# Fitting a helical minibinder to a Lactobacillus reductase

This site on a Lactobacillus reductase poses a problem of mixed chemistry: a binder must cover nonpolar side chains while accommodating the charged and polar groups beside them.

Target sequence: MLVPYKKDYEKVAMGLLSYLPDFKNLQNLKEEMQLYAEDPANHLYLYRDEDQNIVGLAGCETGAGCLVLRYLSLAPGFRDDEHFSEIMRELAQEAGKQKVMTVPEYTYLMKYLNNDE

Starting binder, 64 residues: NKRQEEITKFLKSIFDRIQARRVSNFISEGGHSGKETEEFMQELENEVKEFVKWLKLQLDFYFN

Structure prediction before any mutation:
Amino acid sequence: MLVPYKKDYEKVAMGLLSYLPDFKNLQNLKEEMQLYAEDPANHLYLYRDEDQNIVGLAGCETGAGCLVLRYLSLAPGFRDDEHFSEIMRELAQEAGKQKVMTVPEYTYLMKYLNNDE
Amino acid sequence: NKRQEEITKFLKSIFDRIQARRVSNFISEGGHSGKETEEFMQELENEVKEFVKWLKLQLDFYFN
């Protein structure tokens, strides 16, 4: 289940971001957290499992009628079709009328948006 | 057309930020061999080519 990031979760979010290669660098990590604090076009979502544990996050940017997934970080054991499908479906709900897109690295997630035949 | 230009600018701004971060990480890690540097530069060039290809597909998909 995706929920909006709140500052209370900053430490957990930084830990999950550090799974991503670009955010093993502390300066990049701090700049990213500042981006979510200062730029209203950037939205960070936290992913909760059934036990209410924060086990992932999704970084998104909106603009030009699009919601673009910039990255997805998931704890080990949550990187499967079930969790990808839930995340992408809920991102589509957050997007509303906006078009959901990913950056090229995450194009493989687009297949989870096409549940209609 | 103006809607395609707006989407292109938006997607390019996101891509440019990603690439700048990749370069910053590579520099701050340091200790790279000449071969590692060449491979990194080639990876960046490949990412640009893939972005251009991907962008064309997105514009075609949304603006048929």
């Amino acid at each position: 289940m995706l929920v909006p990031y709140k500052k209370d979760y900053e430490k957990v979010a930084m830990g999950l971001l550090s799974y991503l290669p670009d955010f093993k660098n502390l300066q990049n990590l701090k700049e990213e957290m500042q981006l979510y604090a200062e730029d209203p076009a950037n939205h960070l979502y936290l992913y909760r499992d059934e036990d209410q544990n924060i086990v992932g996050l999704a970084g998104c940017e909106t603009g030009a009628g699009c919601l673009v997934l910039r990255y997805l970080s998931l704890a080990p054991g949550f990187r499967d079709d079930e969790h990808f499908s839930e995340i992408m479906r809920e991102l589509a709900q957050e997007a509303g009328k906006q078009k959901v897109m990913t950056v090229p690295e995450y194009t493989y997630l687009m297949k989870y948006l096409n549940n209609d035949e | 057309n103006k809607r395609q230009e707006e989407i292109t600018k938006f997607l390019k701004s996101i891509f440019d930020r990603i690439q700048a971060r990749r370069v910053s990480n590579f520099i701050s890690e340091g200790g790279h061999s000449g071969k590692e540097t060449e491979e990194f530069m080639q990876e960046l060039e490949n990412e640009v080519k893939e972005f251009v290809k991907w962008l064309k597909l997105q514009l075609d998909f949304y603006f048929n």

Every structure and effect here is a computed prediction, with no binding measured. Each round mutates the parent sequence, the best design so far, and its mutations carry forward only where stated. Residues belong to the binder unless marked as the target's.

## Round 1

Do lysine in place of Ile14 and asparagine in place of Arg22 destabilize the association? Yes, it is predicted to be far less stable. Ile14 rests against target Glu61, Val68 and Arg70; lysine forms a salt bridge with the first but leaves the other two. Position 22 remains marginal, so lost nonpolar packing is the likelier cause.

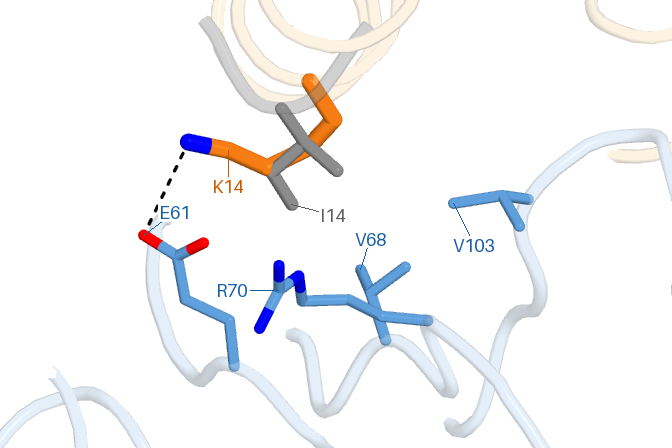
Lysine (new, orange) replaces Ile14 (old, gray) beside target Glu61, Val68 and Arg70 (blue). Only one of the repeated predictions is pictured each time, with dashes for its possible hydrogen bonds; the text goes by what most predictions agree on, which may be fewer bonds.

## Round 2

Do tyrosine in place of Phe10 and methionine in place of Ile14 improve complementarity? No, predicted binding is essentially unchanged. Tyrosine hydrogen-bonds to target Glu61, perhaps offsetting its lost contact with target Thr62 and Val68. Methionine preserves most of isoleucine's packing.

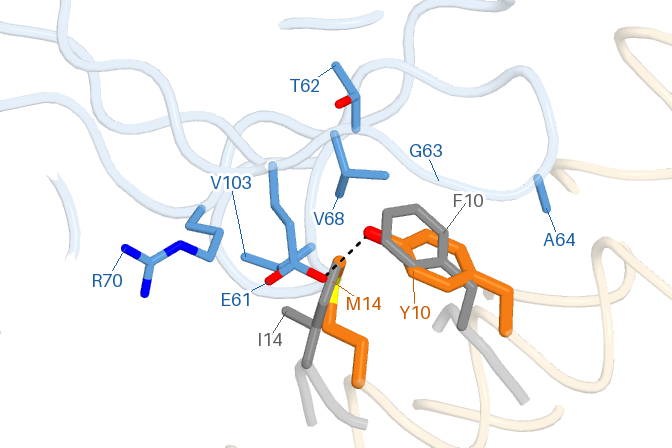
Tyr10 and Met14 near target Glu61 and Val68.

## Round 3

Are tyrosine in place of Ile18 and histidine in place of Asn25 harmful or helpful? Neither; they compute as roughly neutral. Tyrosine leaves target Val103, and histidine keeps only the hydrogen bond to target Asn25, suggesting some latitude at these positions.

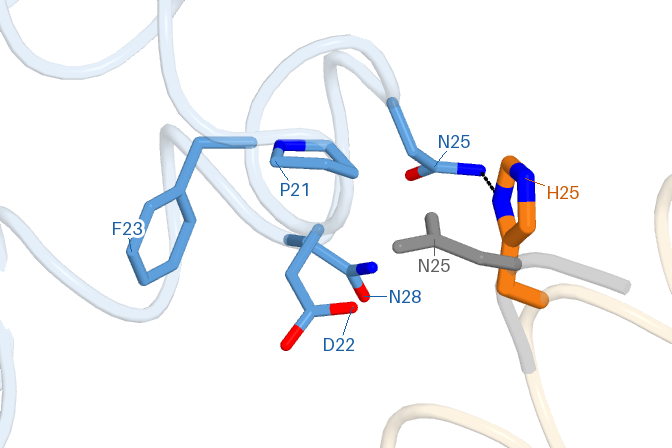
His25 near target Asp22, Asn25 and Asn28.

## Round 4

Would phenylalanine in place of Glu6 strengthen the grip? No, modelled binding stays roughly where it was. The ring settles against target Ala64, which glutamate only grazes, but alanine probably offers too little surface to matter.

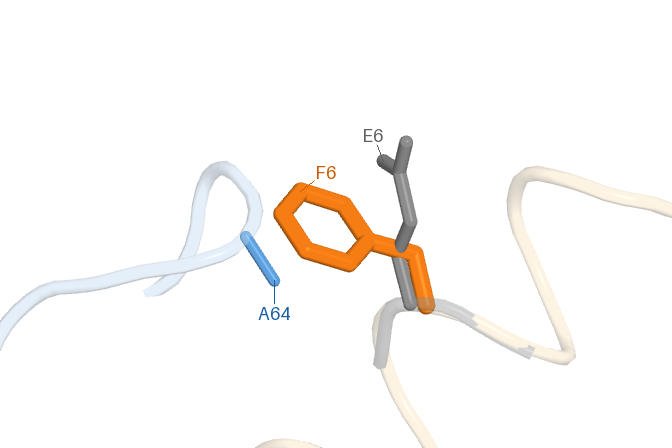
Phe6 beside target Ala64.

## Round 5

How do aspartate in place of Asn25 and alanine in place of Glu50 look for binding? Promising: predicted binding improves, and both join the parent sequence. Aspartate keeps hydrogen bonds to target Asn25 and Asn28, despite the like charge of target Asp22. Ala50 brushes target Pro104, and Phe51 now packs there. That packing may help, but neither mutation can be credited alone.

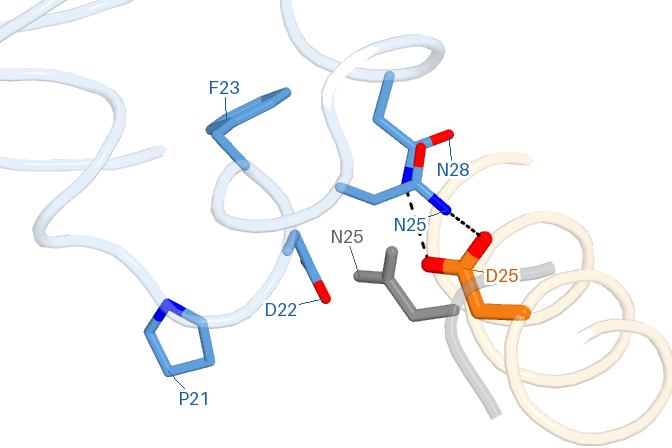
Asp25 near target Asp22, Asn25 and Asn28.

## Round 6

What is the impact of histidine in place of Phe10 and asparagine in place of Arg21? Strongly negative, the prediction says. Histidine loses target Thr62 and Val68. Asparagine, shorter than arginine and uncharged, gives up packing against target Phe23 and Asn28 and a salt bridge to target Glu32. Either loss could be responsible.

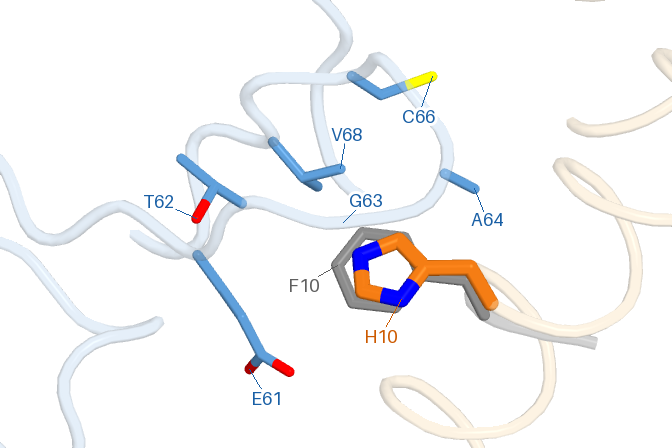
His10 near target Glu61, Ala64 and Val68.

## Round 7

Do tyrosine in place of Ile7 and glutamate in place of Phe63 make the association less stable? Yes, computed stability falls sharply. Tyrosine retains contact with target Cys66 and Met101, but glutamate leaves target Lys99 despite their opposite charges. Tyr62 also loses its hydrogen bond to the target backbone, suggesting a wider disturbance.

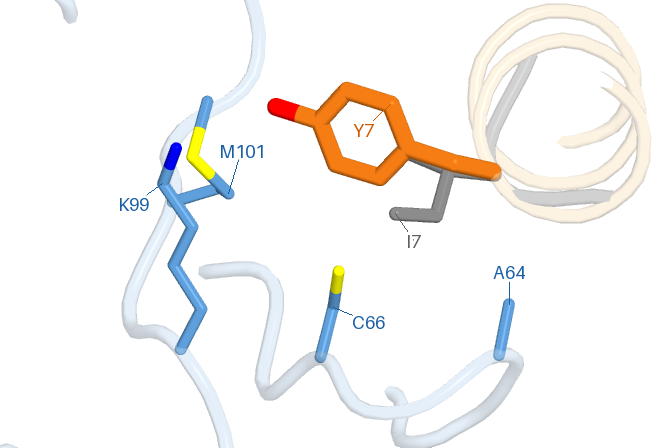
Tyr7 beside target Cys66 and Met101.

## Round 8

Do tryptophan in place of Ile14 and glutamine in place of Arg21 improve the fit? No, predicted binding is far worse. The binder cannot be placed reliably, so crowding at position 14 and lost charge at 21 remain conjectures.

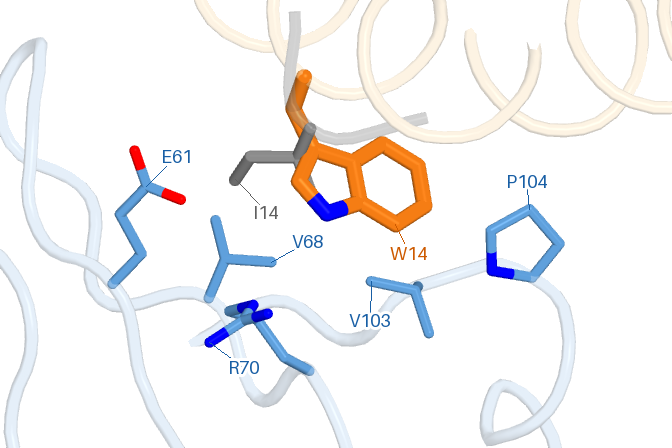
Trp14 with target Glu61, Val68 and Arg70.

## Round 9

Do tryptophan in place of Glu6 and serine in place of Asp25 harm or help the complex? They are predicted to harm it. Tryptophan meets target Ala64, as phenylalanine does harmlessly, while serine loses the hydrogen bonds to target Asn25 and Asn28. Losing these without gaining packing there may be costly, though tryptophan's bulk could contribute.

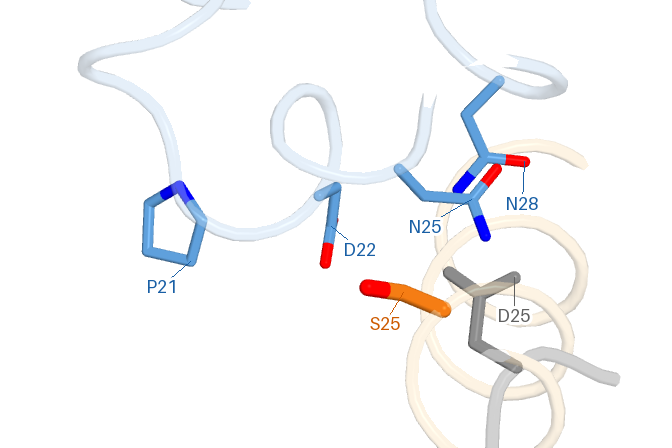
Ser25 near target Asn25 and Asn28.

## Round 10

Would glutamate in place of Arg3 and leucine in place of Phe51 tighten the grip? Yes, modelled binding strengthens, and both carry forward. Glutamate turns a like-charge encounter with target Lys99 into a salt bridge, while leucine loses contact with target Pro104. Relief of repulsion is a plausible cause, though neither mutation is tested separately.

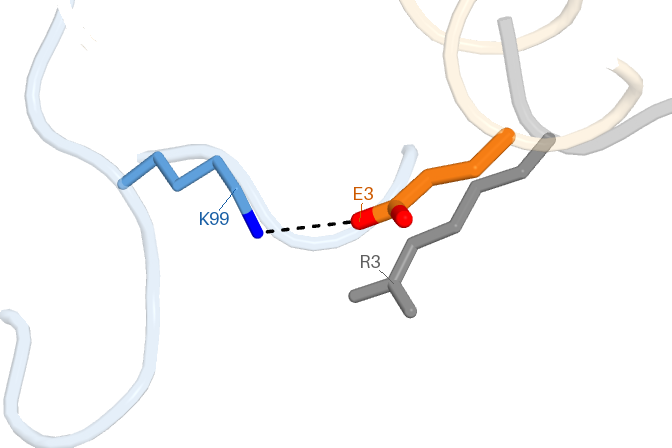
Glu3 beside target Lys99.

## Round 11

How do alanine in place of Phe15 and valine in place of Trp54 look? Unremarkable, with predicted binding about the same. Alanine leaves target Pro104, and valine drops a hydrogen bond to the target Thr102 backbone while touching target Pro104 and Thr107. New contacts from Leu51 and Gln58 may compensate.

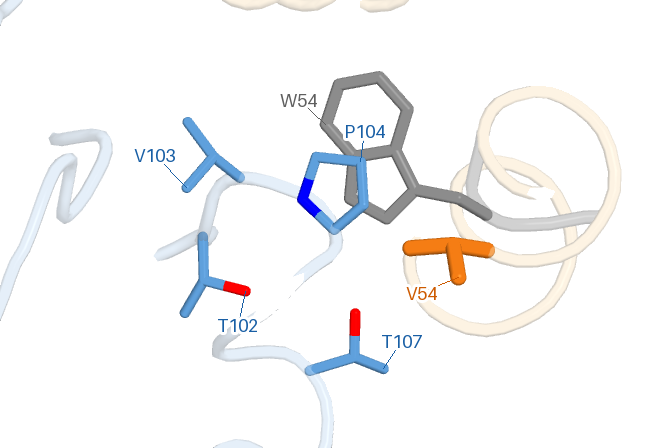
Val54 near target Pro104 and Thr107.

## Round 12

How would you describe the impact of histidine in place of Arg21 and asparagine in place of Phe61? Very negative, as modelled. Histidine loses arginine's packing, its salt bridge to target Glu32 and its hydrogen bond to target Tyr71. Asparagine abandons target Met110, Leu113 and Asn115. Both helices lose contacts, so the blame may be shared.

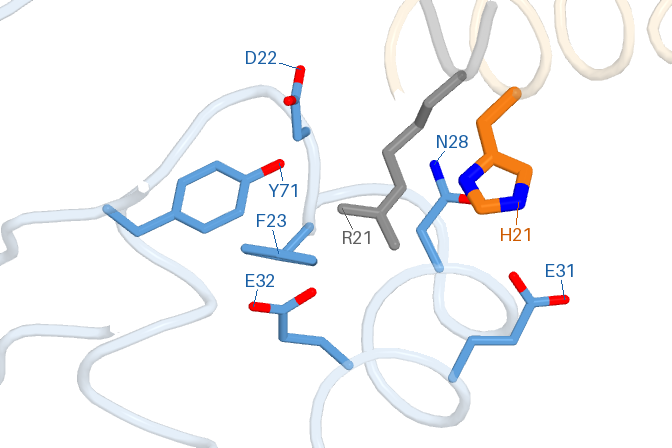
His21 near target Asn28, Glu31 and Glu32.

## Round 13

Does aspartate in place of Glu3 destabilize the association? No, computed stability is about the same. The shorter acid loses the salt bridge to target Lys99, which implies that the bridge itself contributes little.

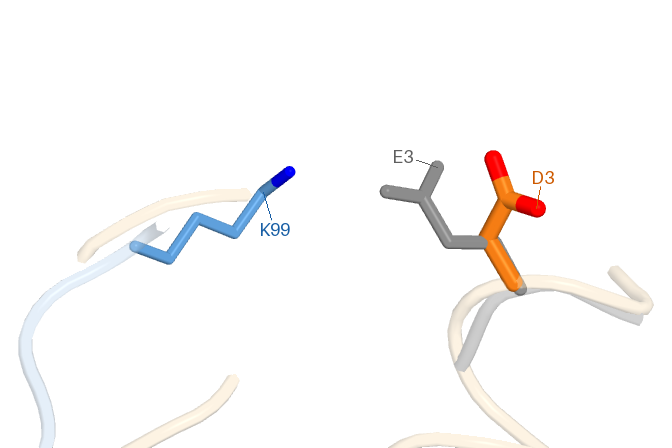
Asp3 with target Lys99.

## Round 14

Do threonine in place of Glu3 and leucine in place of Asp25 improve complementarity? No, expected binding hardly changes. Threonine also forgoes the bridge to target Lys99. Leucine cannot make aspartate's hydrogen bonds, but lies against target Asn25 and removes a like charge near target Asp22, possibly an even trade.

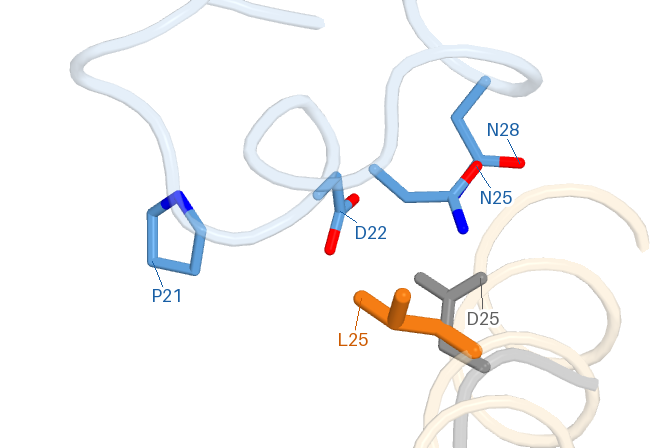
Leu25 near target Asp22 and Asn25.

## Round 15

Are tyrosines in place of Ile14 and Arg17 harmful or helpful? Very harmful, by prediction. Tyr14 trades target Glu61 and Val68 for target Val103, and Tyr17 loses the salt bridge to target Glu61. Both loosen contact with the same patch, which may explain the decline.

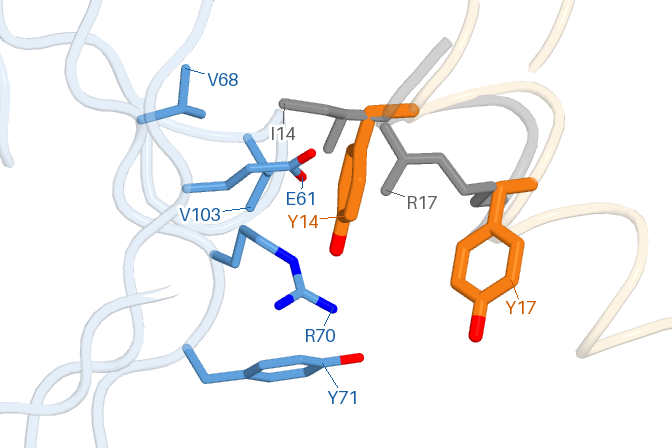
Tyr14 and Tyr17 with target Glu61, Val68, Arg70 and Val103.

## Round 16

Would phenylalanine in place of Tyr62 strengthen the grip? No, the modelled grip weakens. The ring still covers target Lys99, Val100 and Met101, but without a hydroxyl it cannot hydrogen-bond to the target Val100 backbone. Gln58 also loses its bond to target Thr102. Packing apparently cannot replace these polar links.

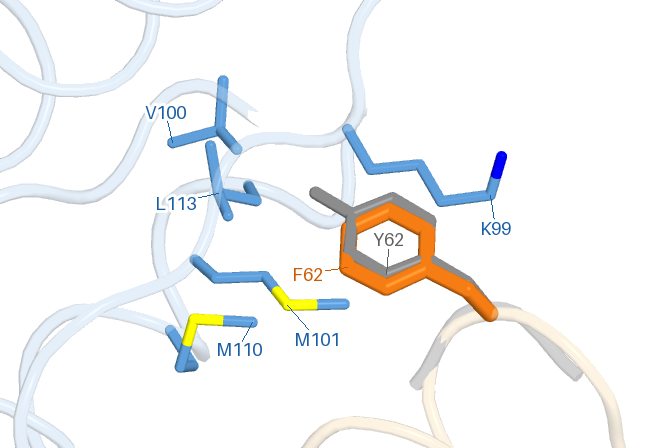
Phe62 beside target Lys99, Val100 and Met101.

## Round 17

How does lysine in place of Leu59 look for binding? Poor; predicted binding deteriorates. Leucine only skims target Met101 and lysine finds no steady partner, so local contacts explain little. Arg21 loses target Asp22 and Tyr71, hinting at an indirect effect.

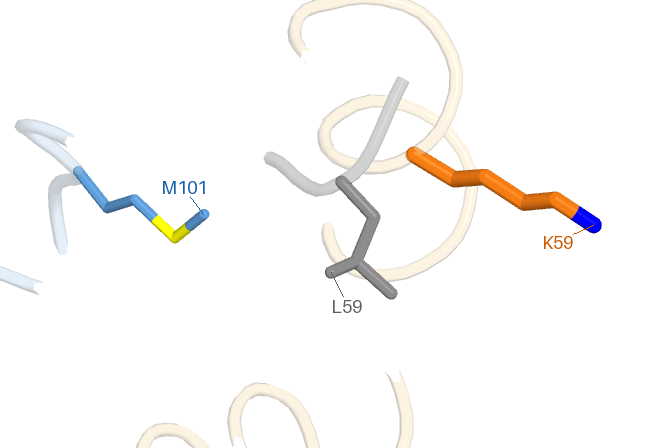
Lys59 with target Met101.

## Round 18

What is the impact of serine in place of Trp54? Positive in the prediction, and the mutation is kept. Serine gives up target Thr102 and Val103 but nestles against target Pro104 and Thr107, hydrogen-bonding to the latter. Elsewhere, Arg21 gains a salt bridge to target Glu31. A small polar residue may let the helices seat better.

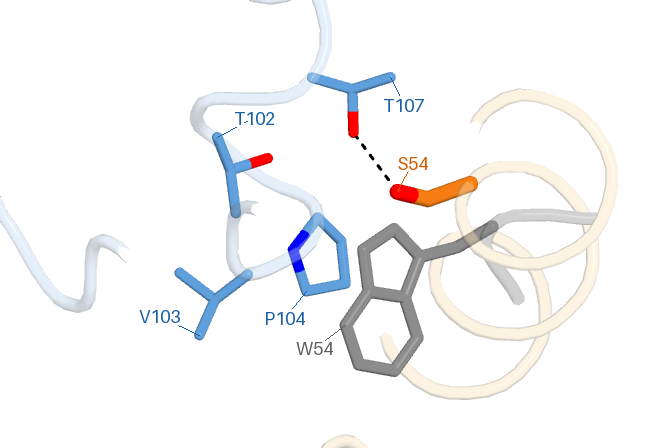
Ser54 beside target Pro104 and Thr107.

## What does this target want from a binder?

The best design combines Glu3, Asp25, Ala50, Leu51 and Ser54. It is predicted to bind far better than the start, with a confidently modelled interface.

Final sequence: NKEQEEITKFLKSIFDRIQARRVSDFISEGGHSGKETEEFMQELENEVKALVKSLKLQLDFYFN

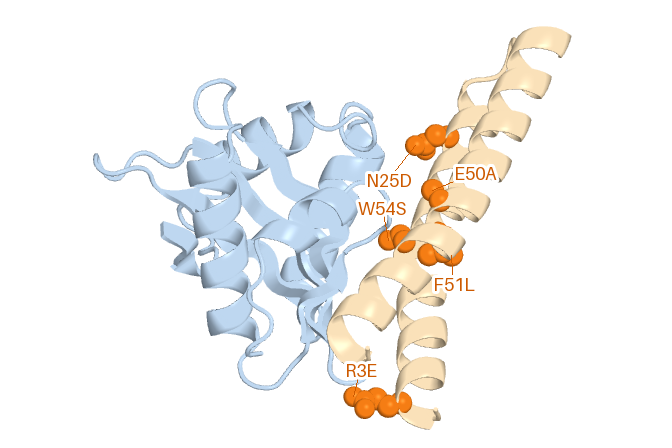
The final complex, with the target pale blue, the binder pale orange and side chains that differ from the start as orange spheres.

On the first helix, the predictions favor nonpolar packing from Ile7, Phe10 and Ile14 around target Cys66 and Val68, with Arg17 and Arg21 reaching target glutamates. On the second, they favor small, polar Ser54, the hydroxyl of Tyr62, and the rings of Phe61 and Phe63. Position 25 accepts several side chains that hydrogen-bond or pack, and position 3 can be acidic or neutral.

They argue against lysine or large rings at 14, shorter uncharged residues at 21, lysine at 59 and probably positive charge at 3. Much of this rests on paired mutations, so the clearest preferences are those isolated at positions 54, 59 and 62.